The target is a phosphotyrosine protein phosphatase I domain-containing protein.

Target sequence: MVTVLFICTGNAARSQMAEGLLKNMNSRLNVLSAGTKPEGLNPKATIAMEKIGIDISNQISKNITDLEWKEADYAITLCGSANETCVSMPWPENCIKFHWPIKDPKTAEEFQIARDDIKRRIEKFLEEL

Starting minibinder sequence: QSPEELERLYYRMWDRLNERAMQRHRRKVQRQRARRERQRQGQPGQGQQQDEQDEQQDEQDEQEDEQMEQLMRELGRQLAA

Predicted starting complex, target first:
């Protein structure tokens, strides 16, 4: 089973939305998200995802060090700070790393824009598997 | 170059780097599948020289992309400042 790990600093918004999107689009993948400094699930992310019919309210904000991150087949960072931390980690040679920079959303409209940008990137990712 | 132009370049370059990385991965998987199929058919050495040349090209491309990724991380820090 292929494991995809989405990472941002807080694991509050972008990586949570990415986890929900990929889980919804492909049930055969093991999809996780984590942060380097977890801040809790942001309600604006839950609201933005609910508007497209995806319930992420039970997803948990968690520290990457609490996960078996070395078991990820794909590690995808969504902000520059997370990317900086992750490039210094000893990922196994078989882990494919990507950096999808997504601007930090503040307003409800920005959350929807970020959600849709992440969705487009996931669609392309799935086409190339 | 204006800050806005540099920001657009930053996002475009990451898109290109990610596309190149995924294509290299796809080629690697395809070569591995073809190699296993040749072994099942009793032809394990067929195509080995072409596979090695393709792998060397992918490694060179990856090294070049890693250098560009480092530059893009530096640009990202400047844009955040």
């Amino acid at each position: 089973m292929v494991t995809v790990l989405f990472i941002c600093t807080g694991n509050a918004a972008r990586s949570q939305m990415a986890e929900g999107l990929l889980k919804n689009m492909n049930s055969r993948l093991n999809v996780l998200s984590a942060g380097t400094k977890p801040e809790g699930l942001n309600p604006k992310a839950t609201i933005a995802m609910e508007k497209i019919g995806i319930d992420i309210s039970n997803q948990i904000s968690k520290n990457i060090t609490d996960l078996e991150w070395k078991e990820a087949d794909y590690a995808i960072t969504l902000c520059g700070s997370a990317n900086e931390t992750c490039v210094s980690m000893p990922w196994p040679e078989n882990c494919i790393k990507f950096h999808w920079p997504i601007k930090d959303p503040k307003t409800a409209e920005e959350f929807q824009i970020a959600r849709d940008d992440i969705k487009r990137r996931i669609e392309k990712f799935l086409e190339e598997l | 170059q204006s800050p806005e132009e540099l920001e657009r370049l930053y996002y475009r370059m990451w898109d290109r780097l990610n596309e190149r990385a995924m294509q290299r991965h796809r080629r690697k998987v395809q070569r591995q599948r073809a190699r296993r199929e040749r072994q099942r058919q009793g032809q394990p050495g067929q195509g080995q020289q072409q596979d090695e040349q393709d792998e060397q090209q992918d490694e060179q491309d990856e090294q070049e992309d890693e250098q560009m990724e480092q530059l893009m991380r530096e640009l990202g820090r400047q844009l955040a400042a």

Every structure and binding outcome here is a computed prediction, with no affinity measurement behind it.

Q: What comes of editing A to I at binder position 21, in the first helix, where the alanine rests against target F98?

A: Predicted affinity rises, and this design replaces the starting one as the incumbent. I21 still meets F98, and its larger, branched side chain probably covers more of the ring than a lone methyl group can. Two contacts also appear elsewhere: binder E19 leans on target K124, and binder R73 forms a salt bridge with target E84.

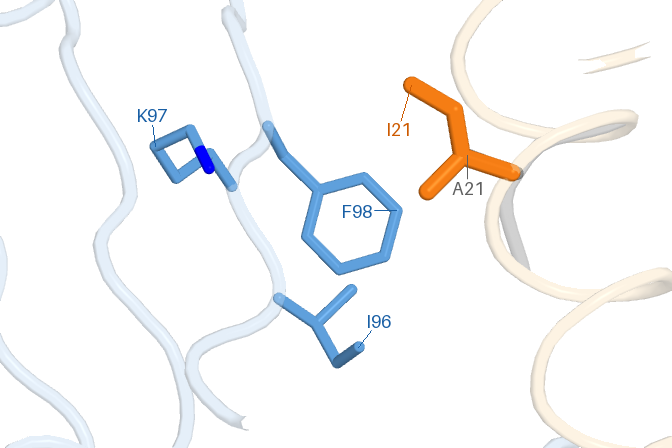
The A to I edit at binder position 21 near target I96, K97 and F98, with the old side chain gray, the new one orange and target residues blue. Throughout, dashed lines are the polar contacts of just the one model drawn; the description keeps to bonds found in a majority of the models.

Q: Binder G76, in the second helix, has no lasting contact with the target. How does G to E at position 76 fare?

A: It scores below the incumbent and is dropped. E76 reaches target G80 and hydrogen bonds to its backbone, but the salt bridge between binder R73 and target E84 disappears. The new bond may not repay the cost of drawing a charged group out of water and into the interface.

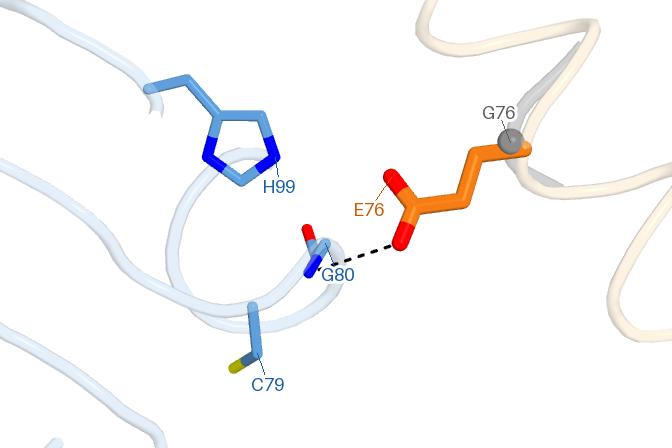
The G to E edit at binder position 76, with target C79, G80 and H99.

Q: In the first helix, binder E19 lies against target K124 in a salt bridge, while binder M22 nestles among target F98, F125 and E128. What happens with E to V at position 19 together with M to E at position 22?

A: Predicted affinity falls sharply, so neither edit is kept. V19 makes no regular contact. E22 still touches F98 and E128, but it loses F125 and brings its negative charge close to that of E128. A carboxylate seems a poor substitute for methionine between aromatic rings and an acid, though this trial alone cannot divide the blame between the edits.

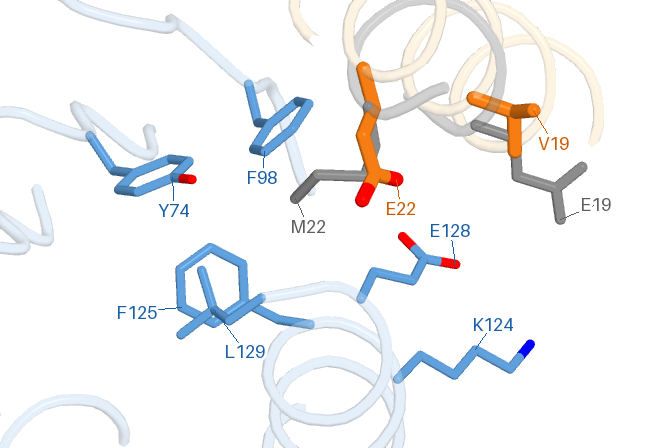
The edits E to V at binder position 19 and M to E at position 22, with target Y74, F98, K124, F125, E128 and L129.

Q: What about E to M at position 19 by itself, again replacing the binder glutamate that pairs with target K124?

A: The design scores about level with the incumbent, which stays. M19 does not hold on to the target, while binder R26 gains a salt bridge with target E128. Either the K124 pairing is worth little or the new bridge offsets its loss. This points toward position 22 as the main trouble in the previous trial, although valine was not tested alone.

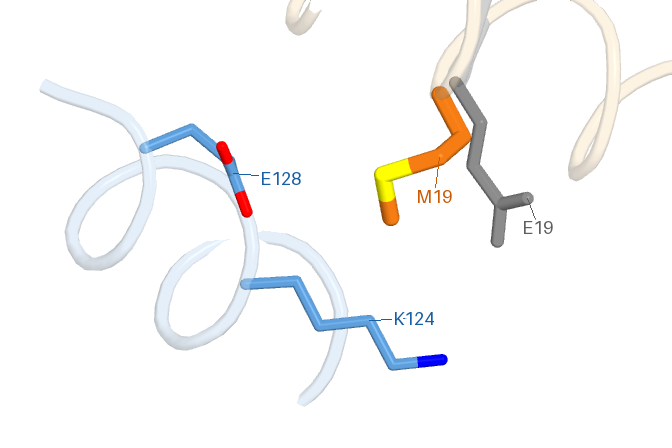
The E to M edit at binder position 19, with target K124 and E128.

Q: Two arginines in the binder's second helix, R73 and R77, form salt bridges with target E84, and R73 also touches target V87. What follows from R to K at position 73 combined with R to E at position 77?

A: The pair is strongly disfavored by the calculation and is discarded. K73 touches E84 without a salt bridge and no longer reaches V87. E77 puts a negative charge beside E84, turning attraction into likely repulsion. Either edit could be costly, and their effects are not separated here.

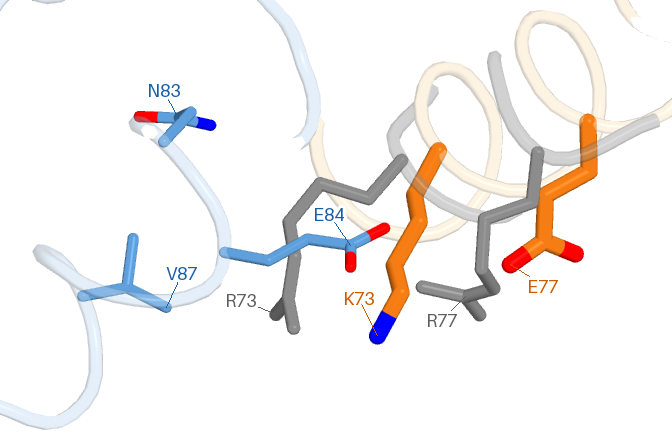
The edits R to K at binder position 73 and R to E at position 77, with target N83, E84 and V87.

Q: Starting again from binder R73, with its bridge to target E84 and its contact with V87, what does R to F at position 73 do?

A: It is predicted to weaken binding greatly, and the arginine stays. F73 lies against both E84 and V87, but an uncharged ring cannot pair with the acid, so contact alone appears insufficient here. Elsewhere, binder R26 gains a bridge to target E128, while binder Y11 and E19 lose their close fit against target K103 and K124, respectively.

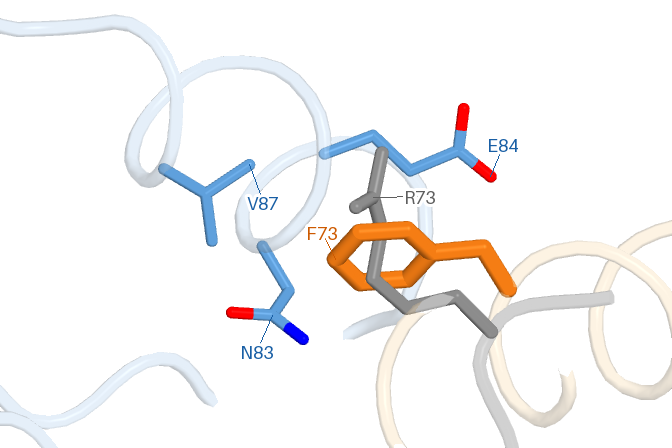
The R to F edit at binder position 73, with target N83, E84 and V87.

Q: Binder N18 touches target F98 and hydrogen bonds to the backbone of H99. Farther along the first helix, binder H25 sits against target Y74 and I96 and hydrogen bonds to Y74. How does the design respond to N to I at position 18 plus H to E at position 25?

A: It is far inferior by the score, and the incumbent stands. The prediction does not settle on a reliable placement for the binder, so no new contacts can be described. Isoleucine's side chain cannot hydrogen bond, and glutamate lacks histidine's ring. The pair may therefore remove anchors that align the helix along the target's strands, but which edit matters more is unknown.

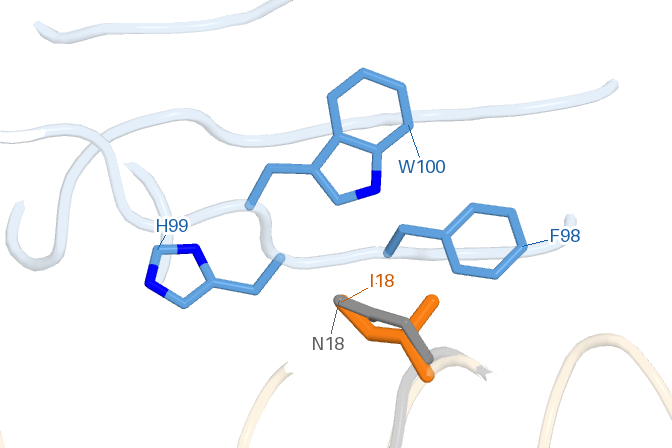
The N to I edit at binder position 18, laid onto the earlier design's pose, with target F98, H99 and W100.

Q: Binder K28, in the first helix, does not consistently touch the target. What is the effect of K to R at position 28?

A: This edit is favored by the calculation and joins I21 in the new incumbent. R28 also stays clear of the target, and binder R73 even loses its salt bridge to target E84. The contacts do not explain the gain.

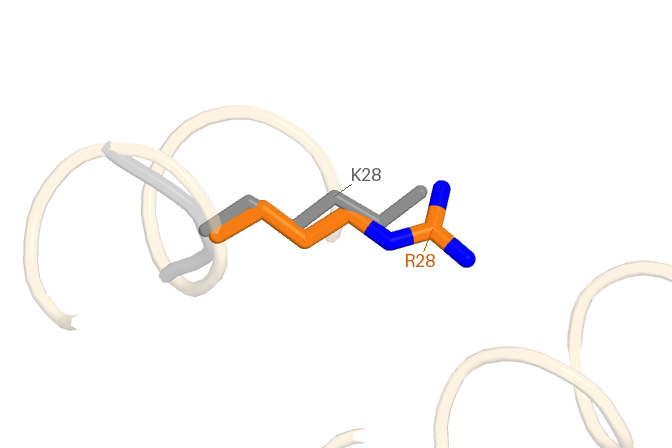
The K to R edit at binder position 28, with no target residue near enough to be drawn.

Q: The ring of binder W14, in the first helix, lies against target H99 and P101. Where does W to Q at position 14 lead?

A: Predicted affinity falls steeply, and the edit is rejected. Q14 still touches both residues, while binder H25 loses its close fit against target Y74. A slim, polar side chain probably cannot replace the broad surface that tryptophan offers to histidine and proline rings.

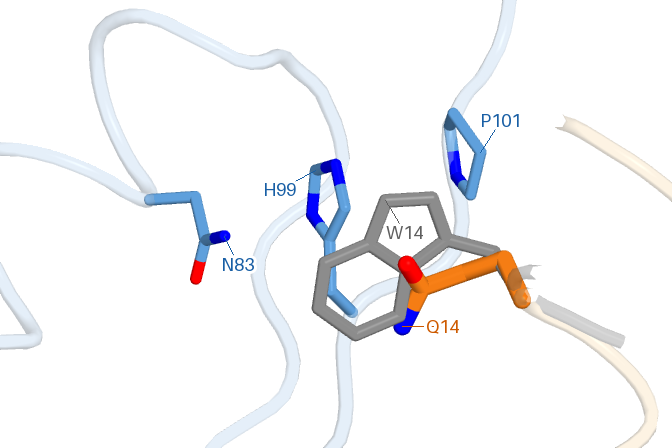
The W to Q edit at binder position 14, with target N83, H99 and P101.

Q: Binder I21 sits against target F98. How does I to F at position 21 compare?

A: It scores far below the incumbent, so isoleucine remains. F21 keeps the F98 contact, and the bridge from binder R73 to target E84 returns. These contacts do not account for the drop; perhaps a rigid ring fits the available space poorly.

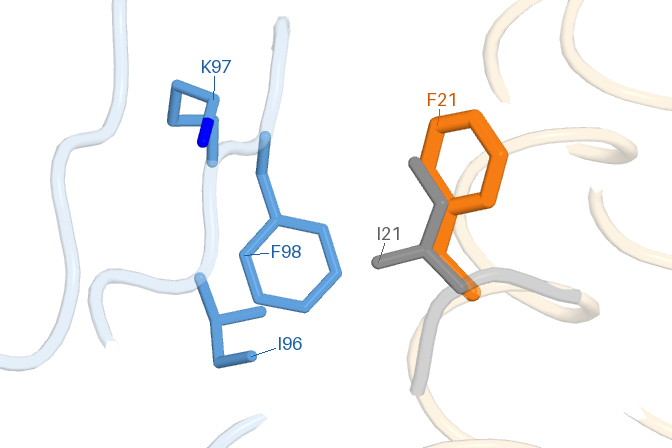
The I to F edit at binder position 21, with target I96, K97 and F98.

Q: And I to Y at position 21, replacing the same binder isoleucine beside target F98?

A: The calculation heavily disfavors it, leaving the incumbent unchanged. Y21 touches F98, and its hydroxyl finds no hydrogen bond to the target. With isoleucine ahead of alanine and of both aromatic residues, the site seems to suit a medium-sized aliphatic side chain.

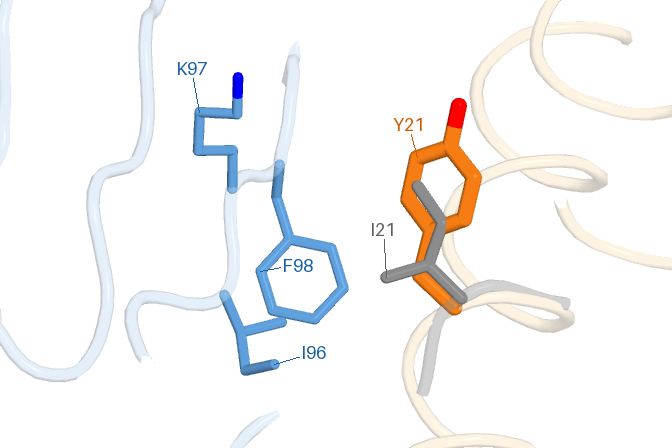
The I to Y edit at binder position 21, with target I96, K97 and F98.

Q: In the incumbent, binder R73 rests on target E84 and V87 without a salt bridge. What does R to K at position 73 do on its own?

A: Binding is predicted to weaken greatly, and the edit is set aside. K73 keeps its contact with E84 but loses V87. Lysine retains the charge and phenylalanine retained both contacts, yet each scores far below arginine. The site may need the combination of reach, flat surface and positive charge that arginine supplies. This edit could also explain much of the loss when it was paired with E77.

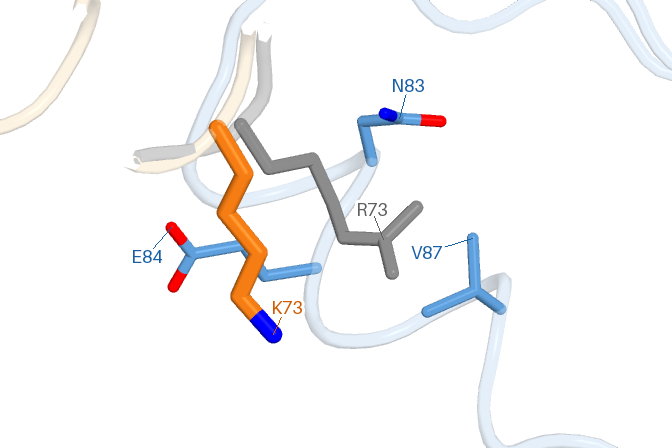
The R to K edit at binder position 73, with target N83, E84 and V87.

Q: Binder E19 now only grazes target K124, and binder Q78, in the second helix, has no regular target contact. What results from E to D at position 19 alongside Q to I at position 78?

A: The pair is superior by the score, and both edits pass into the new incumbent. D19 forms a salt bridge with K124, despite lying near the like charge of target E128. I78 stays off the target. The shorter acid may hold its charge in a better place, or isoleucine may act within the binder; neither edit can be credited alone.

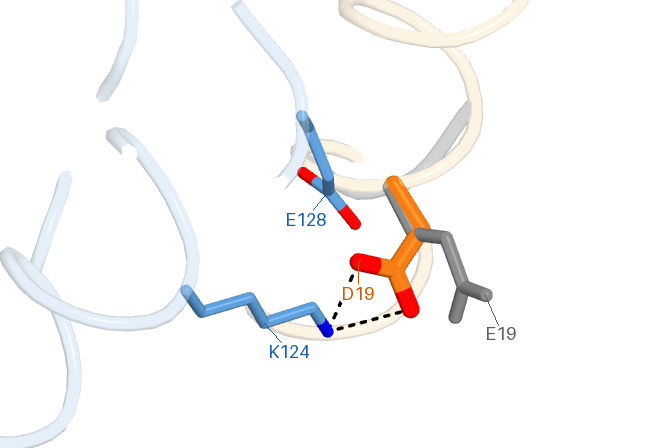
The E to D edit at binder position 19, with target K124 and E128.

Q: On this updated incumbent, binder W14 still covers target H99 and P101. What does W to Q at position 14 do in this setting?

A: Once more predicted affinity falls a long way, and tryptophan is retained. Q14 touches the same two residues, and this time no contact is lost elsewhere. That supports the inference that the cost arises at position 14 itself, from giving up the large ring.

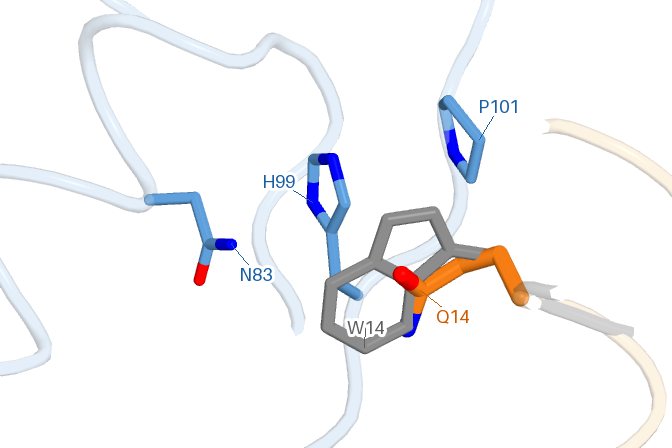
The W to Q edit at binder position 14 in the updated design, with target N83, H99 and P101.

Q: What if W to Q at position 14, the binder site facing target H99 and P101, comes with G to E at position 76, where the glycine has no stable target contact?

A: The combination is inferior by the score and is not adopted, though the drop is smaller than with Q14 alone. Q14 keeps both contacts and hydrogen bonds to the H99 backbone. E76 touches target G80 and H99, bonding to the backbone of G80 and to H99. Binder R73 gains contact with target N83, but binder Y10 loses a hydrogen bond to H99, and binder R77 fits less closely against target E84. The new bonds may partly compensate for the missing ring, even though E76 was unhelpful in an earlier design that had tryptophan.

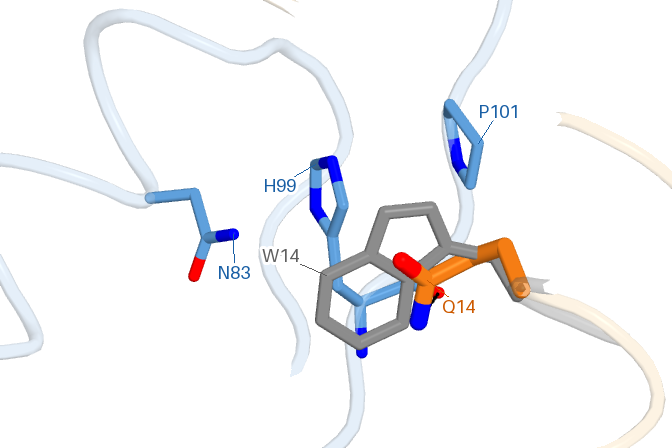
The W to Q edit at binder position 14 in the two-edit variant, with target N83, H99 and P101.

Q: Binder L9, in the first helix, makes no persistent target contact. How does L to F at position 9 fare together with W to Q at position 14, replacing the ring against target H99 and P101?

A: The design scores below the incumbent, and both edits are dropped. F9 does not engage the target, while Q14 touches H99 and P101 as before, presumably with less surface than tryptophan. The loss is milder than with Q14 alone, for reasons the contacts do not reveal.

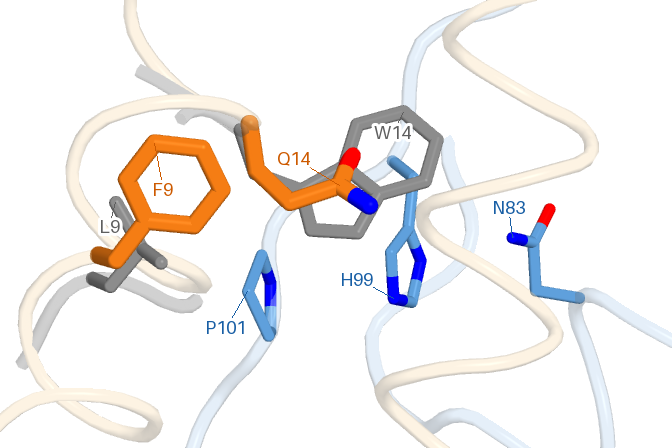
The edits L to F at binder position 9 and W to Q at position 14, with target N83, H99 and P101.

The best design overall carries E to D at position 19, A to I at position 21, K to R at position 28 and Q to I at position 78. It scores far above the starting design, and its interface is predicted with confidence.

Final sequence: QSPEELERLYYRMWDRLNDRIMQRHRRRVQRQRARRERQRQGQPGQGQQQDEQDEQQDEQDEQEDEQMEQLMRELGRILAA

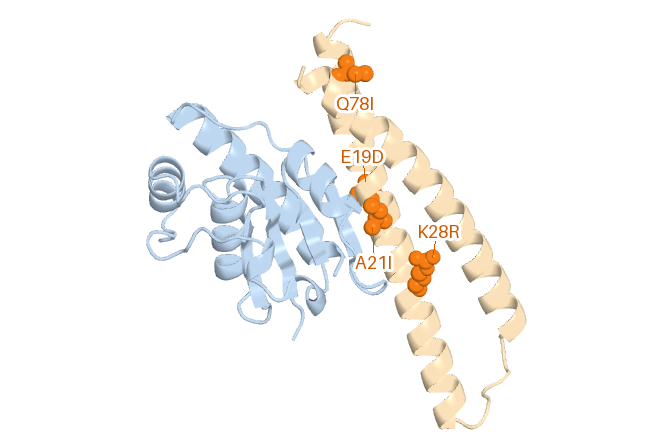
The whole final complex, with the target pale blue, the binder pale orange and the side chains that differ from the start shown as orange spheres.

For this target, the predictions favor a first helix that lays well-sized side chains along the surface from I96 to P101. The clearest preferences are for tryptophan at binder position 14, over target H99 and P101, and isoleucine at position 21, against target F98. They also favor keeping binder M22 among target F98, F125 and E128, and the hydrogen bonds from binder N18 and H25 to the target's H99 backbone and Y74, although these positions were edited only in pairs. In the second helix, they favor arginine at position 73 against target E84 and V87, with binder R77 bridging to E84.

Around this core, binder Y10 and Y11 cover target P101, and binder E7, D15 and D19 pair with target K103, R121 and K124, respectively. Of these, only position 19 was varied, and it tolerates losing its charge. Binder R28 and I78 are carried along with no clear role at the interface.

The predictions disfavor glutamine at binder position 14, aromatic rings at 21, lysine or phenylalanine at 73 and glutamate at 76. On the weaker evidence of paired edits, they also argue against acids at 22 and 77, where they would face target E128 and E84.